# Fitting an antibody Fv to a Caulobacter TldD/PmbA family protein

A tyrosine sits in a short loop at the heart of this site, with an arginine on one side and an aspartate on the other. The target is a TldD/PmbA family protein from Caulobacter, and the binder is an antibody Fv.

Target: MTKEEIDKLLDEMAAEAAAKGDDDLRPGLIYLNDRLYGTEIRTETISAVRGQRYRGIRVFVARGYDTRVITRKETAGLEVGAFEDLTPLD

Starting Fv: VH: QVQLVQSGAEVKKPGASVKVSCKASGYDFTIFDIHWVRQAPGQGLEWMGYIYPKSGETKYAQNFQDRVTMTRDTSISTAYMELSRLRSDDTAVYYCARAFSPESWAKRFAYWGQGTTVTVSS VL: DIVMSQSPSSLSASVGDRVTITCKSSQSLLSDYTNENDLAWYQQKPGKSPKLLIYWASTRASGVPDRFSGSGSGTDFTLTISSLQPEDFATYYCQQYYDLNTFGQGTKLEIK

The two are predicted to dock like this:
């Protein structure tokens, strides 16, 4: 999955959540492939509490796995921190 | 309650293929990897690969790369492992397992199927 | 590929003994992203599926007795049973989940 595909997916998930009035469908977490990390996707680490984020969405870096985006609902059982709204692309 | 129920025992001849099923219940099947692990008689655990049901993403261990195919049917919450060109040393118990968390990088296997015995003999 | 080596391959001990099983990885399992070691321990009894005991090298899974503990960091890890019970007769496996998955070859624990 490329940066462009990730951004499209994030925007589509946010739009669907808004259309259905269902915050559980919002983007909750990005599992970011380690080859994209620090190259095509640059994250911000604002504090230990907020962790790494891309456009406000929590990022975990994954080795050996493809990039995945999951909804807020699907983060159940994970310690991802507080959810933040998706920041628009510039 | 999380439960993984596998298909029954199989007896195969060398050169054949086997397809083992793993039916999941008690959780959202789509967001947890299903891993396959085998154990030959008197031997240790050998990781074969995984499938991520939401996307169909797969990765296979090097030793199985050319012979294994992992698939799923999300409509019935079932994962499949097919091993082709069977040899006598493929005789093993085949397990499906689910990771504790929905993320593939946190692969501590908390939930296991009961195992499926596959015997490959002339 | 990350290779996992366990020691000993088998061991005999008496009820009440303290036992240790070691596991070495061919590279560090300490994640730069989480500051946790991506190592798990499993118990397997004959004819049964494996059971998760420990993850993140030292965190006990739910329902696992306090006599089981894990320690170590980087490449060297230890599973300790502080007071061996009759039900602890089993084979024990370490597993890395740092990059995909690899199991150690197992340690068979026999009770005298």
């Amino acid at each position: 999955m490329t940066k462009e595909e990730i951004d499209k997916l994030l925007d589509e998930m946010a739009a669907e959540a808004a259309a259905k009035g269902d915050d559980d469908l919002r983007p909750g977490l990005i599992y970011l492939n380690d080859r994209l990390y620090g190259t095509e996707i640059r994250t911000e680490t604002i504090s230990a509490v907020r962790g790494q984020r891309y456009r406000g969405i929590r990022v975990f870096v994954a080795r050996g796995y493809d990039t995945r985006v999951i909804t807020r609902k699907e983060t159940a059982g994970l310690e991802v921190g507080a959810f933040e709204d998706l920041t628009p692309l510039d | 309650q999380v439960q993984l129920v596998q298909s029954g025992a199989e007896v195969k001849k060398p050169g054949a293929s086997v397809k083992v099923s793993c039916k999941a219940s008690g959780y959202d099947f789509t967001i947890f990897d299903i891993h396959w692990v085998r154990q030959a008689p008197g031997q240790g655990l050998e990781w074969m690969g995984y499938i991520y049901p939401k996307s169909g993403e797969t990765k296979y261990a090097q030793n199985f790369q050319d012979r294994v195919t992992m698939t799923r049917d999300t409509s019935i919450s079932t994962a499949y492992m097919e091993l082709s060109r069977l040899r006598s040393d493929d005789t093993a118990v085949y397990y499906c397992a689910r990771a504790f968390s929905p993320e593939s990088w946190a692969k501590r296997f908390a939930y296991w199927g009961q195992g499926t015995t596959v015997t490959v003999s002339s | 590929d990350i290779v996992m080596s366990q020691s000993p391959s088998s061991l005999s001990a008496s009820v009440g003994d303290r036992v240790t099983i070691t596991c070495k990885s061919s590279q560090s399992l300490l994640s730069d992203y989480t500051n946790e070691n991506d190592l798990a321990w499993y118990q397997q009894k004959p004819g049964k599926s494996p059971k998760l005991l420990i993850y993140w090298a030292s965190t006990r899974a739910s329902g696992v007795p306090d006599r089981f503990s894990g320690s170590g960091s980087g490449t060297d890890f230890t599973l300790t049973i502080s007071s061996l019970q009759p039900e602890d007769f089993a084979t024990y496996y370490c597993q890395q989940y740092y990059d995909l998955n690899t199991f150690g070859q197992g340690t068979k624990l026999e009770i005298k």

All structures and outcomes here are computed predictions, untested by experiment. Numbering is sequential along each chain. Binder residues are marked heavy or light, and unmarked residues are the target's. Each mutant is made from, and compared with, the best design so far, called the parent.

## Heavy Y50I, heavy P102N, light Y98L

Heavy Tyr50 rests against Tyr65, heavy Pro102 touches Leu78, and light Tyr98 hydrogen-bonds to Arg63. Here's the takeaway: predicted binding deteriorates sharply. No reliable pose emerges, so the cause is uncertain, though losing both rings may leave the target loop unsupported.

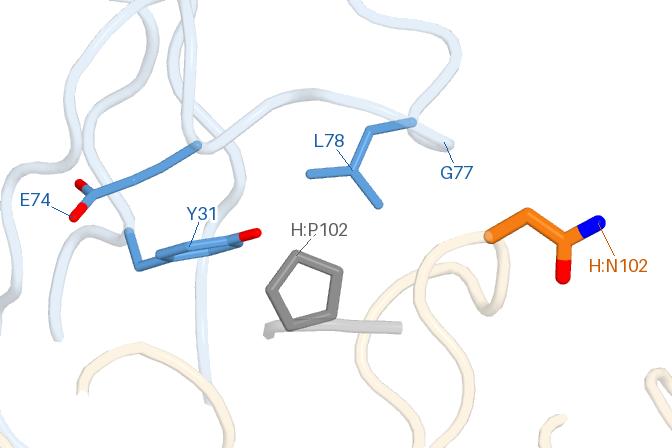
Heavy P102N near Tyr31 and Leu78, with the old side chain gray, the new one orange and target residues blue. These views use one predicted model apiece and draw its polar contacts as dashes; some don't hold up in repeat predictions, and the text doesn't count them.

## Heavy P102F, light D32E, light D99N

Heavy Pro102 touches Leu78, while light Asp99 lies against Arg63 and light Asp32 grazes it. This mutant is predicted to outbind the parent, and all three replacements carry forward.

Heavy Phe102 reaches Tyr31 and Ile70, and the light-chain replacements keep their old contacts. The larger ring plausibly buries more nonpolar surface, although its contribution isn't isolated.

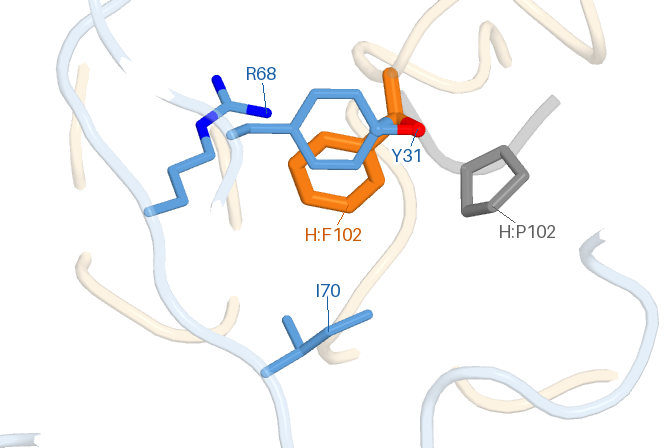
Heavy P102F with Tyr31, Arg68 and Ile70.

## Heavy D33Y, light Y98E, light N99E

Heavy Asp33 forms a salt bridge with Arg68, and light Tyr98 and light Asn99 sit against Arg63. The modelled interaction loses a great deal of strength against the parent. The Fv has no dependable placement. Perhaps new acids near Arg63 cannot make up for removing a charged partner from Arg68.

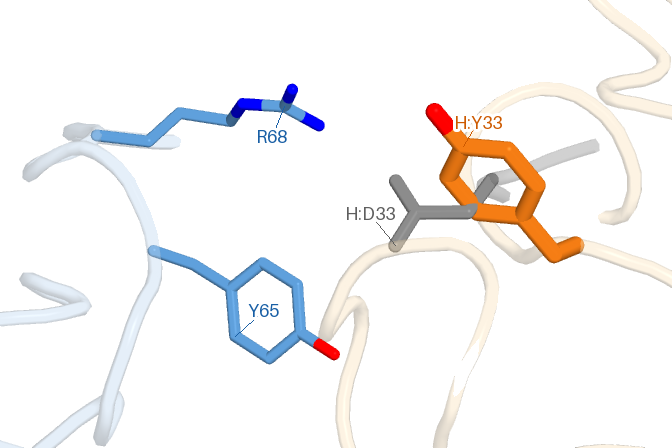
Heavy D33Y with Tyr65 and Arg68.

## Heavy Y50V, heavy K59Y, heavy W105M

Heavy Tyr50 contacts Tyr65, and heavy Trp105 contacts Phe60. Heavy Lys59 runs along Gly64 and Tyr65 and pairs with Asp66. The upshot is that predicted binding falls steeply. The pose is too uncertain to read, but tyrosine cannot supply lysine's charge, and valine probably covers Tyr65 poorly.

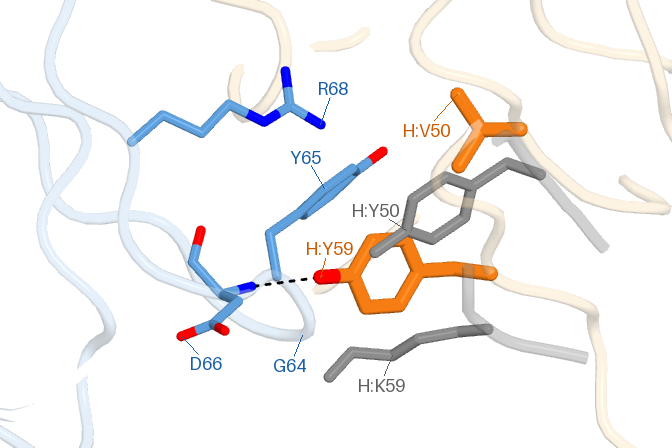
Heavy K59Y and heavy Y50V with Gly64, Tyr65 and Asp66.

## Heavy D28N, heavy W105P, heavy R108G

Heavy Asp28 sits near the like-charged Glu74, heavy Trp105 touches Phe60, and heavy Arg108 has no consistent target contact. This binder is expected to outbind the parent and takes its place.

Heavy Asn28 only brushes Glu74, and neither heavy Pro105 nor heavy Gly108 makes a steady contact, but heavy Phe102 gains Leu29. Relieved charge repulsion or a reshaped CDR-H3 could be responsible.

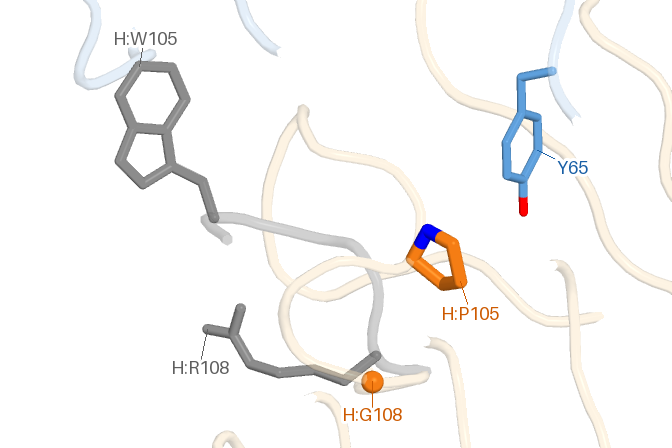
Heavy W105P and heavy R108G with Tyr65.

## Heavy I31F, heavy E57R, light Y33W

Heavy Ile31 touches Ile70 and Glu74. Heavy Glu57 pairs with Arg68 and hydrogen-bonds to the Asp66 backbone, despite that residue's like charge. Light Tyr33 nestles against Tyr37, Val61 and Arg63. The computed interaction is far weaker than the parent's.

The pose shifts. Heavy Arg57 bridges to Asp66 but gives up Arg68, heavy Phe31 loses Ile70, and light Trp33 trades Arg63 for Gln52. Heavy Lys54 and heavy Lys59 lose their hydrogen bonds to the target backbone. Fixing one charge mismatch may have disrupted a wider network.

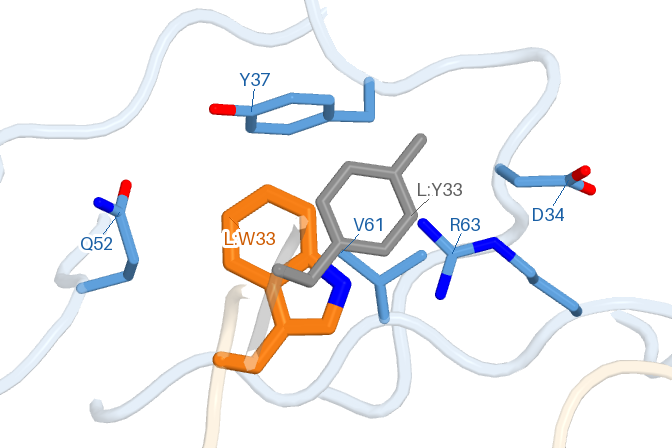
Light Y33W with Tyr37, Gln52, Val61 and Arg63.

## Heavy Y50F, light E32I, light Y33L

Heavy Tyr50 meets Tyr65, light Glu32 now pairs with Arg63, and light Tyr33 covers Tyr37, Val61 and Arg63. The takeaway here is a large drop in predicted binding.

Heavy Phe50 keeps Tyr65, but both light-chain replacements let go of Arg63, and heavy Lys59 loses Gly64. The aliphatic side chains likely suit arginine less well than an acid and a ring do.

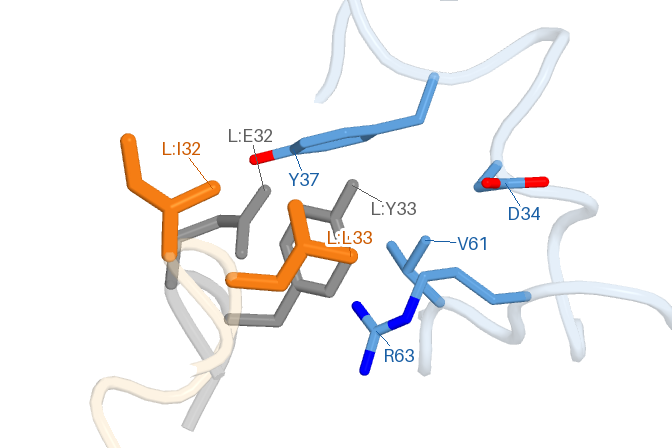
Light Y33L and light E32I with Tyr37, Val61 and Arg63.

## Heavy S55T, heavy S101G, heavy F102L

Neither serine consistently touches the target. Heavy Phe102 contacts Leu29, Tyr31, Ile70 and Leu78, and its backbone hydrogen-bonds to Tyr31. The mutant roughly matches the parent in predicted binding, so the parent stays.

Heavy Thr55 and heavy Gly101 remain out of contact. Heavy Leu102 merely grazes Leu78, while heavy Pro105 picks up Tyr31, which may compensate.

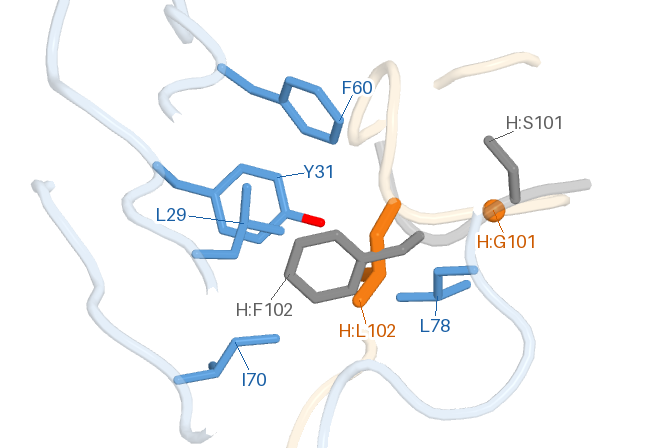
Heavy F102L and heavy S101G with Leu29, Tyr31, Ile70 and Leu78.

## Light Y33D, light Y98F, light N101Y

Light Tyr33 covers Tyr37, Val61 and Arg63, light Tyr98 hydrogen-bonds to Arg63, and light Asn101 skims Tyr65. The predicted interaction loses much of the parent's strength.

Light Asp33 pairs with Arg63, light Ser31 hydrogen-bonds to it, and light Tyr101 hydrogen-bonds to Tyr65. The losses apparently weigh more: light Asp33 misses Tyr37, light Phe98 no longer hydrogen-bonds to Arg63, light Glu32 loses its salt bridge, and heavy Lys59 leaves Gly64.

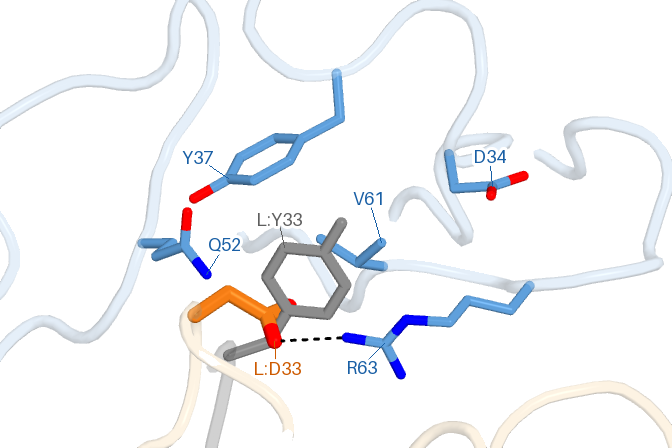
Light Y33D with Tyr37, Val61 and Arg63.

## Heavy G56V, heavy S101G, light N99R

Light Asn99 lies against Arg63, and neither heavy position has a stable target contact. Here's the takeaway: predicted binding improves, and this mutant becomes the parent.

Light Arg99 forms a salt bridge with Asp34, and light Ser31 gains a hydrogen bond to Arg63. The new charge pair is a plausible cause, though the heavy replacements, still out of contact, could affect loop shape.

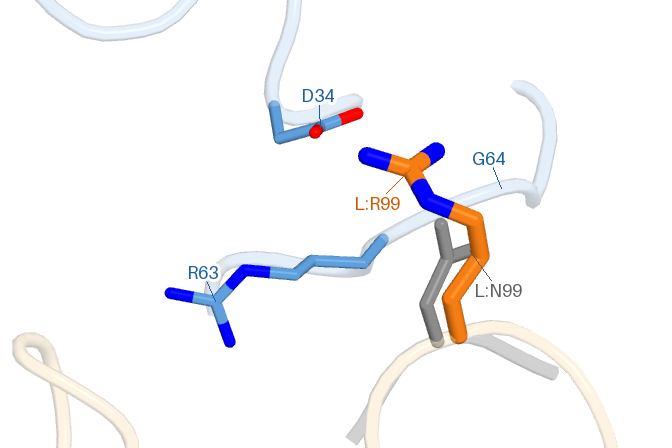
Light N99R with Asp34, Arg63 and Gly64.

## Heavy Y52E, light Y33V, light L100Y

Heavy Tyr52 leans on Arg68, light Tyr33 on Tyr37, Val61 and Arg63, and light Leu100 on Gly64 and Tyr65. This binder is predicted to underperform the parent badly. It yields no trustworthy pose. Lost aromatic packing and crowding at the target loop are both possible causes.

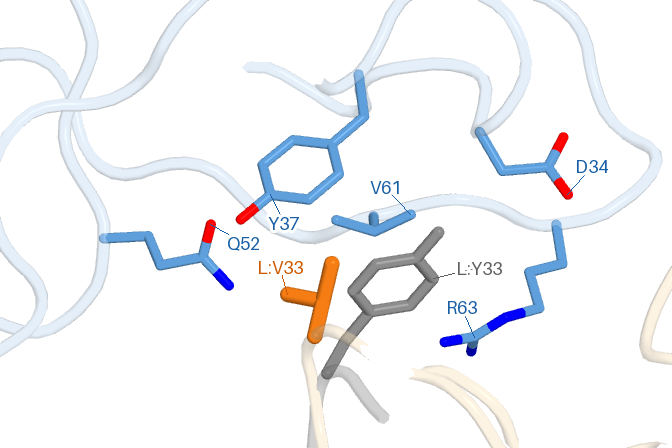
Light Y33V with Tyr37, Val61 and Arg63.

## Heavy Y50V, heavy E103D, light Y98H

Heavy Tyr50 contacts Tyr65, heavy Glu103 sits near the like-charged Glu79, and light Tyr98 hydrogen-bonds to Arg63. The modelled interaction weakens greatly against the parent.

Heavy Asp103 meets Phe60, but heavy Val50 scarcely reaches Tyr65, light His98 touches Arg63 without the hydrogen bond, and heavy Lys59 loses Gly64. Shorter side chains seem to loosen the hold on this loop.

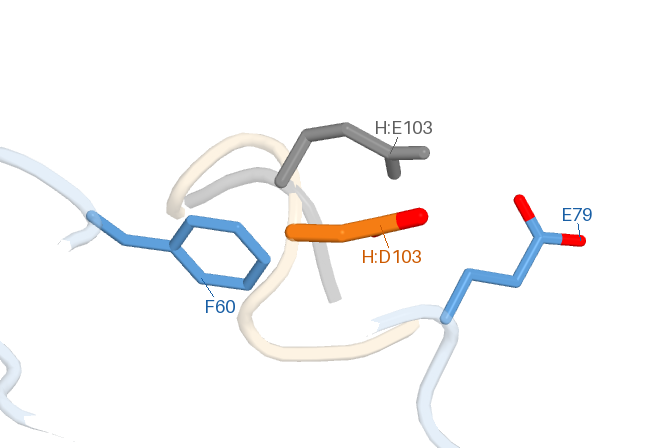
Heavy E103D with Phe60 and Glu79.

## Heavy Y52E, heavy P105W, light Y98Q

Heavy Tyr52 contacts Arg68, heavy Pro105 now rests on Tyr31 and Ala62, and light Tyr98 holds Arg63. In short, predicted binding deteriorates severely. No convincing pose is found. Earlier parents accommodate heavy Trp105, so the lost tyrosines are the likelier explanation.

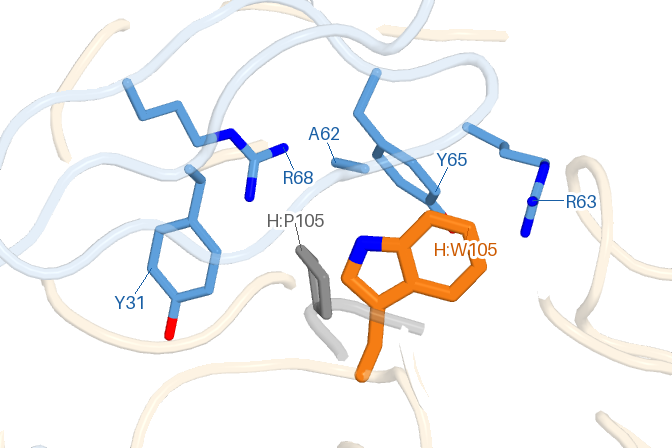
Heavy P105W with Tyr31, Ala62 and Tyr65.

## Heavy F32H, heavy Y52F, heavy E103D

Heavy Phe32 grazes Leu78, heavy Tyr52 contacts Arg68, and heavy Glu103 lies near Glu79. This mutant is expected to bind about as well as the parent, which is retained.

Heavy His32 still grazes Leu78, heavy Asp103 brushes Phe60, and heavy Phe52 keeps Arg68. That suggests the ring matters more than the hydroxyl at heavy position 52.

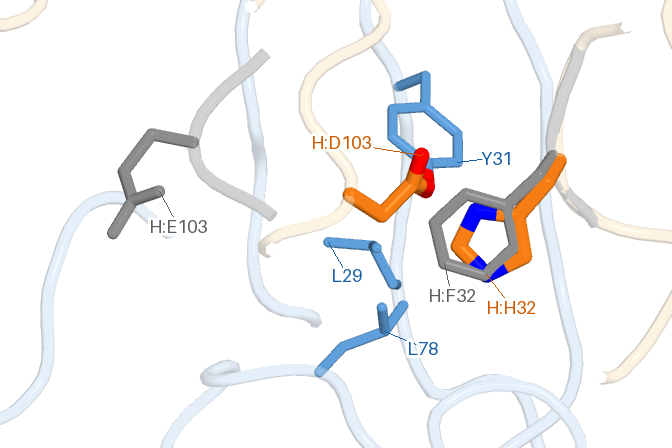
Heavy E103D and heavy F32H with Leu29, Tyr31 and Leu78.

## Heavy Y52E, heavy F102R, light L100V

Heavy Tyr52 meets Arg68, heavy Phe102 meets Leu78, and light Leu100 covers Gly64 and Tyr65. The computed interaction falls far short of the parent's. There is no reliable pose to explain why, but two packing rings become charges, and glutamate may be a poor substitute for a flat surface against Arg68.

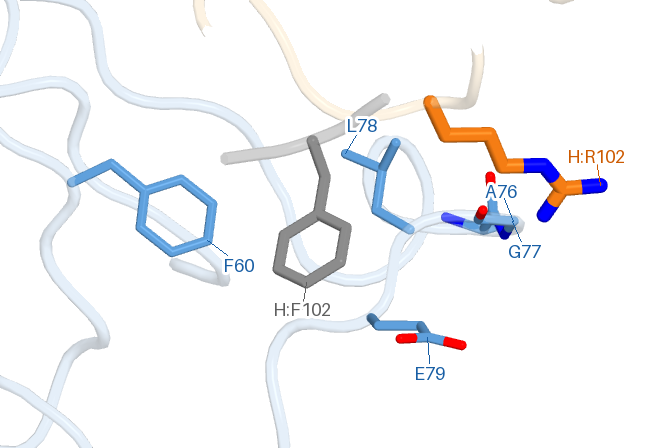
Heavy F102R with Phe60, Leu78 and Glu79.

## Heavy F32Y, heavy Y52G, heavy F102P

Heavy Phe32 skims Leu78, heavy Phe102 presses against it, and heavy Tyr52 supports Arg68. The takeaway is much weaker predicted binding.

Heavy Pro102 keeps Leu78, but heavy Tyr32 loses touch, heavy Gly52 hardly reaches Arg68, and heavy Ile31 leaves Ile70. Heavy His35 and light Asn101 gain contacts with Tyr65. Uncovering Arg68 is a likely cost, since glycine has no side chain to replace the ring.

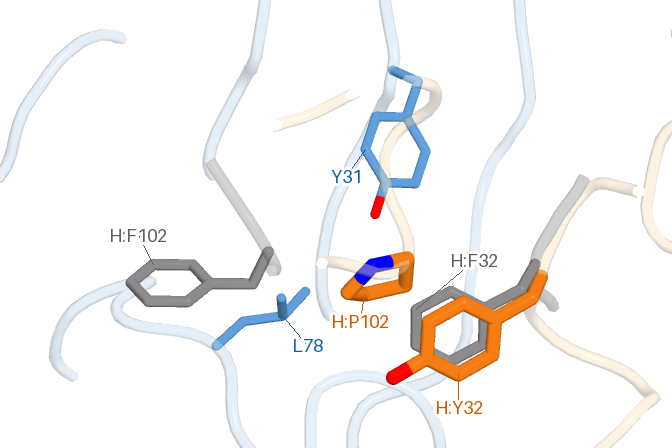
Heavy F102P and heavy F32Y with Tyr31 and Leu78.

## Heavy E57N, heavy A106K, light S31N

Heavy Glu57 engages Arg68 and the Asp66 backbone, heavy Ala106 brushes Tyr65, and light Ser31 hydrogen-bonds to Arg63. The predicted interaction loses considerable strength, falling far behind the parent.

Heavy Asn57 hydrogen-bonds to Asp66 but cannot form the Arg68 salt bridge. Heavy Lys106 only skims Tyr31 and Tyr65, light Asn31 just reaches Arg63, and heavy Lys59 loses Gly64. Weaker polar contacts with both arginines probably contribute.

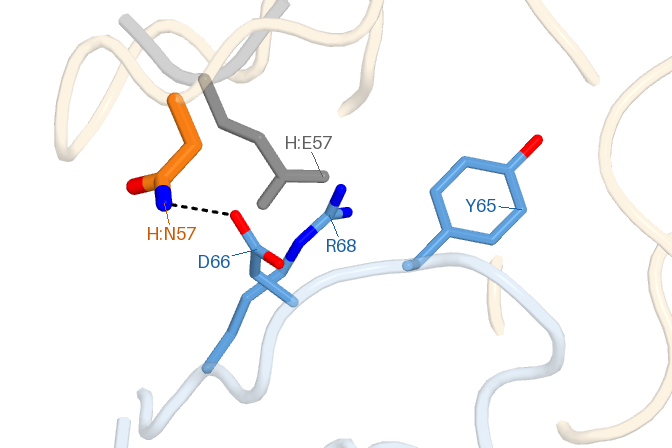
Heavy E57N with Tyr65, Asp66 and Arg68.

## What this target wants from a binder

The best design is the mutant that adds heavy G56V, heavy S101G and light N99R. It inherits heavy D28N, P102F, W105P and R108G, along with light D32E. It is predicted to bind far better than the start, with a confidently modelled interface.

Final Fv: VH: QVQLVQSGAEVKKPGASVKVSCKASGYNFTIFDIHWVRQAPGQGLEWMGYIYPKSVETKYAQNFQDRVTMTRDTSISTAYMELSRLRSDDTAVYYCARAFGFESPAKGFAYWGQGTTVTVSS VL: DIVMSQSPSSLSASVGDRVTITCKSSQSLLSEYTNENDLAWYQQKPGKSPKLLIYWASTRASGVPDRFSGSGSGTDFTLTISSLQPEDFATYYCQQYYRLNTFGQGTKLEIK

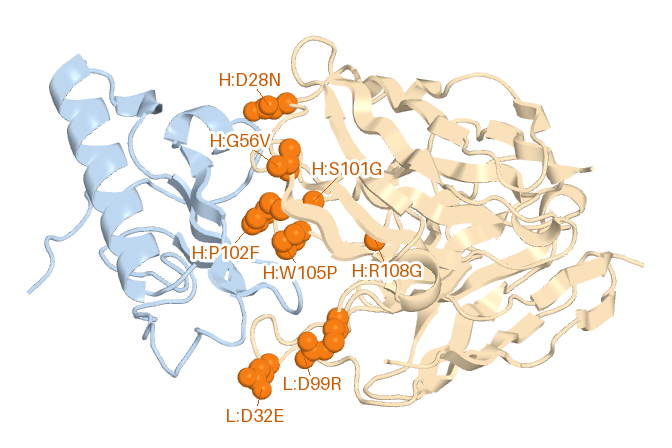
The final complex, with the target pale blue, the binder pale orange and side chains that differ from the start as orange spheres.

Every mutant combines replacements, so preferences at single positions are inferences. The predictions favor a close wrap around the loop from Arg63 to Asp66. Light Tyr33 and light Tyr98 place rings against Arg63, with hydrogen bonds from light Tyr98 and light Ser31. Heavy Tyr50 and light Leu100 supply nonpolar bulk at Tyr65. Heavy Lys59 offers the length to follow Gly64 and the charge to pair with Asp66, and its Gly64 contact disappears in several poorly faring mutants.

At Arg68, the predictions favor acids at heavy positions 33 and 57 and an aromatic ring at heavy position 52. Around the rim, they favor positive charges facing target acids, with heavy Lys54 at Glu74 and light Arg99 at Asp34. CDR-H3 appears more forgiving, with phenylalanine or leucine at heavy position 102 near Leu78 and proline at heavy position 105 near Tyr31.

The predictions argue against replacing the central tyrosines with small or charged residues, removing the acids around Arg68, or adding a contact at the expense of the network that holds the target loop.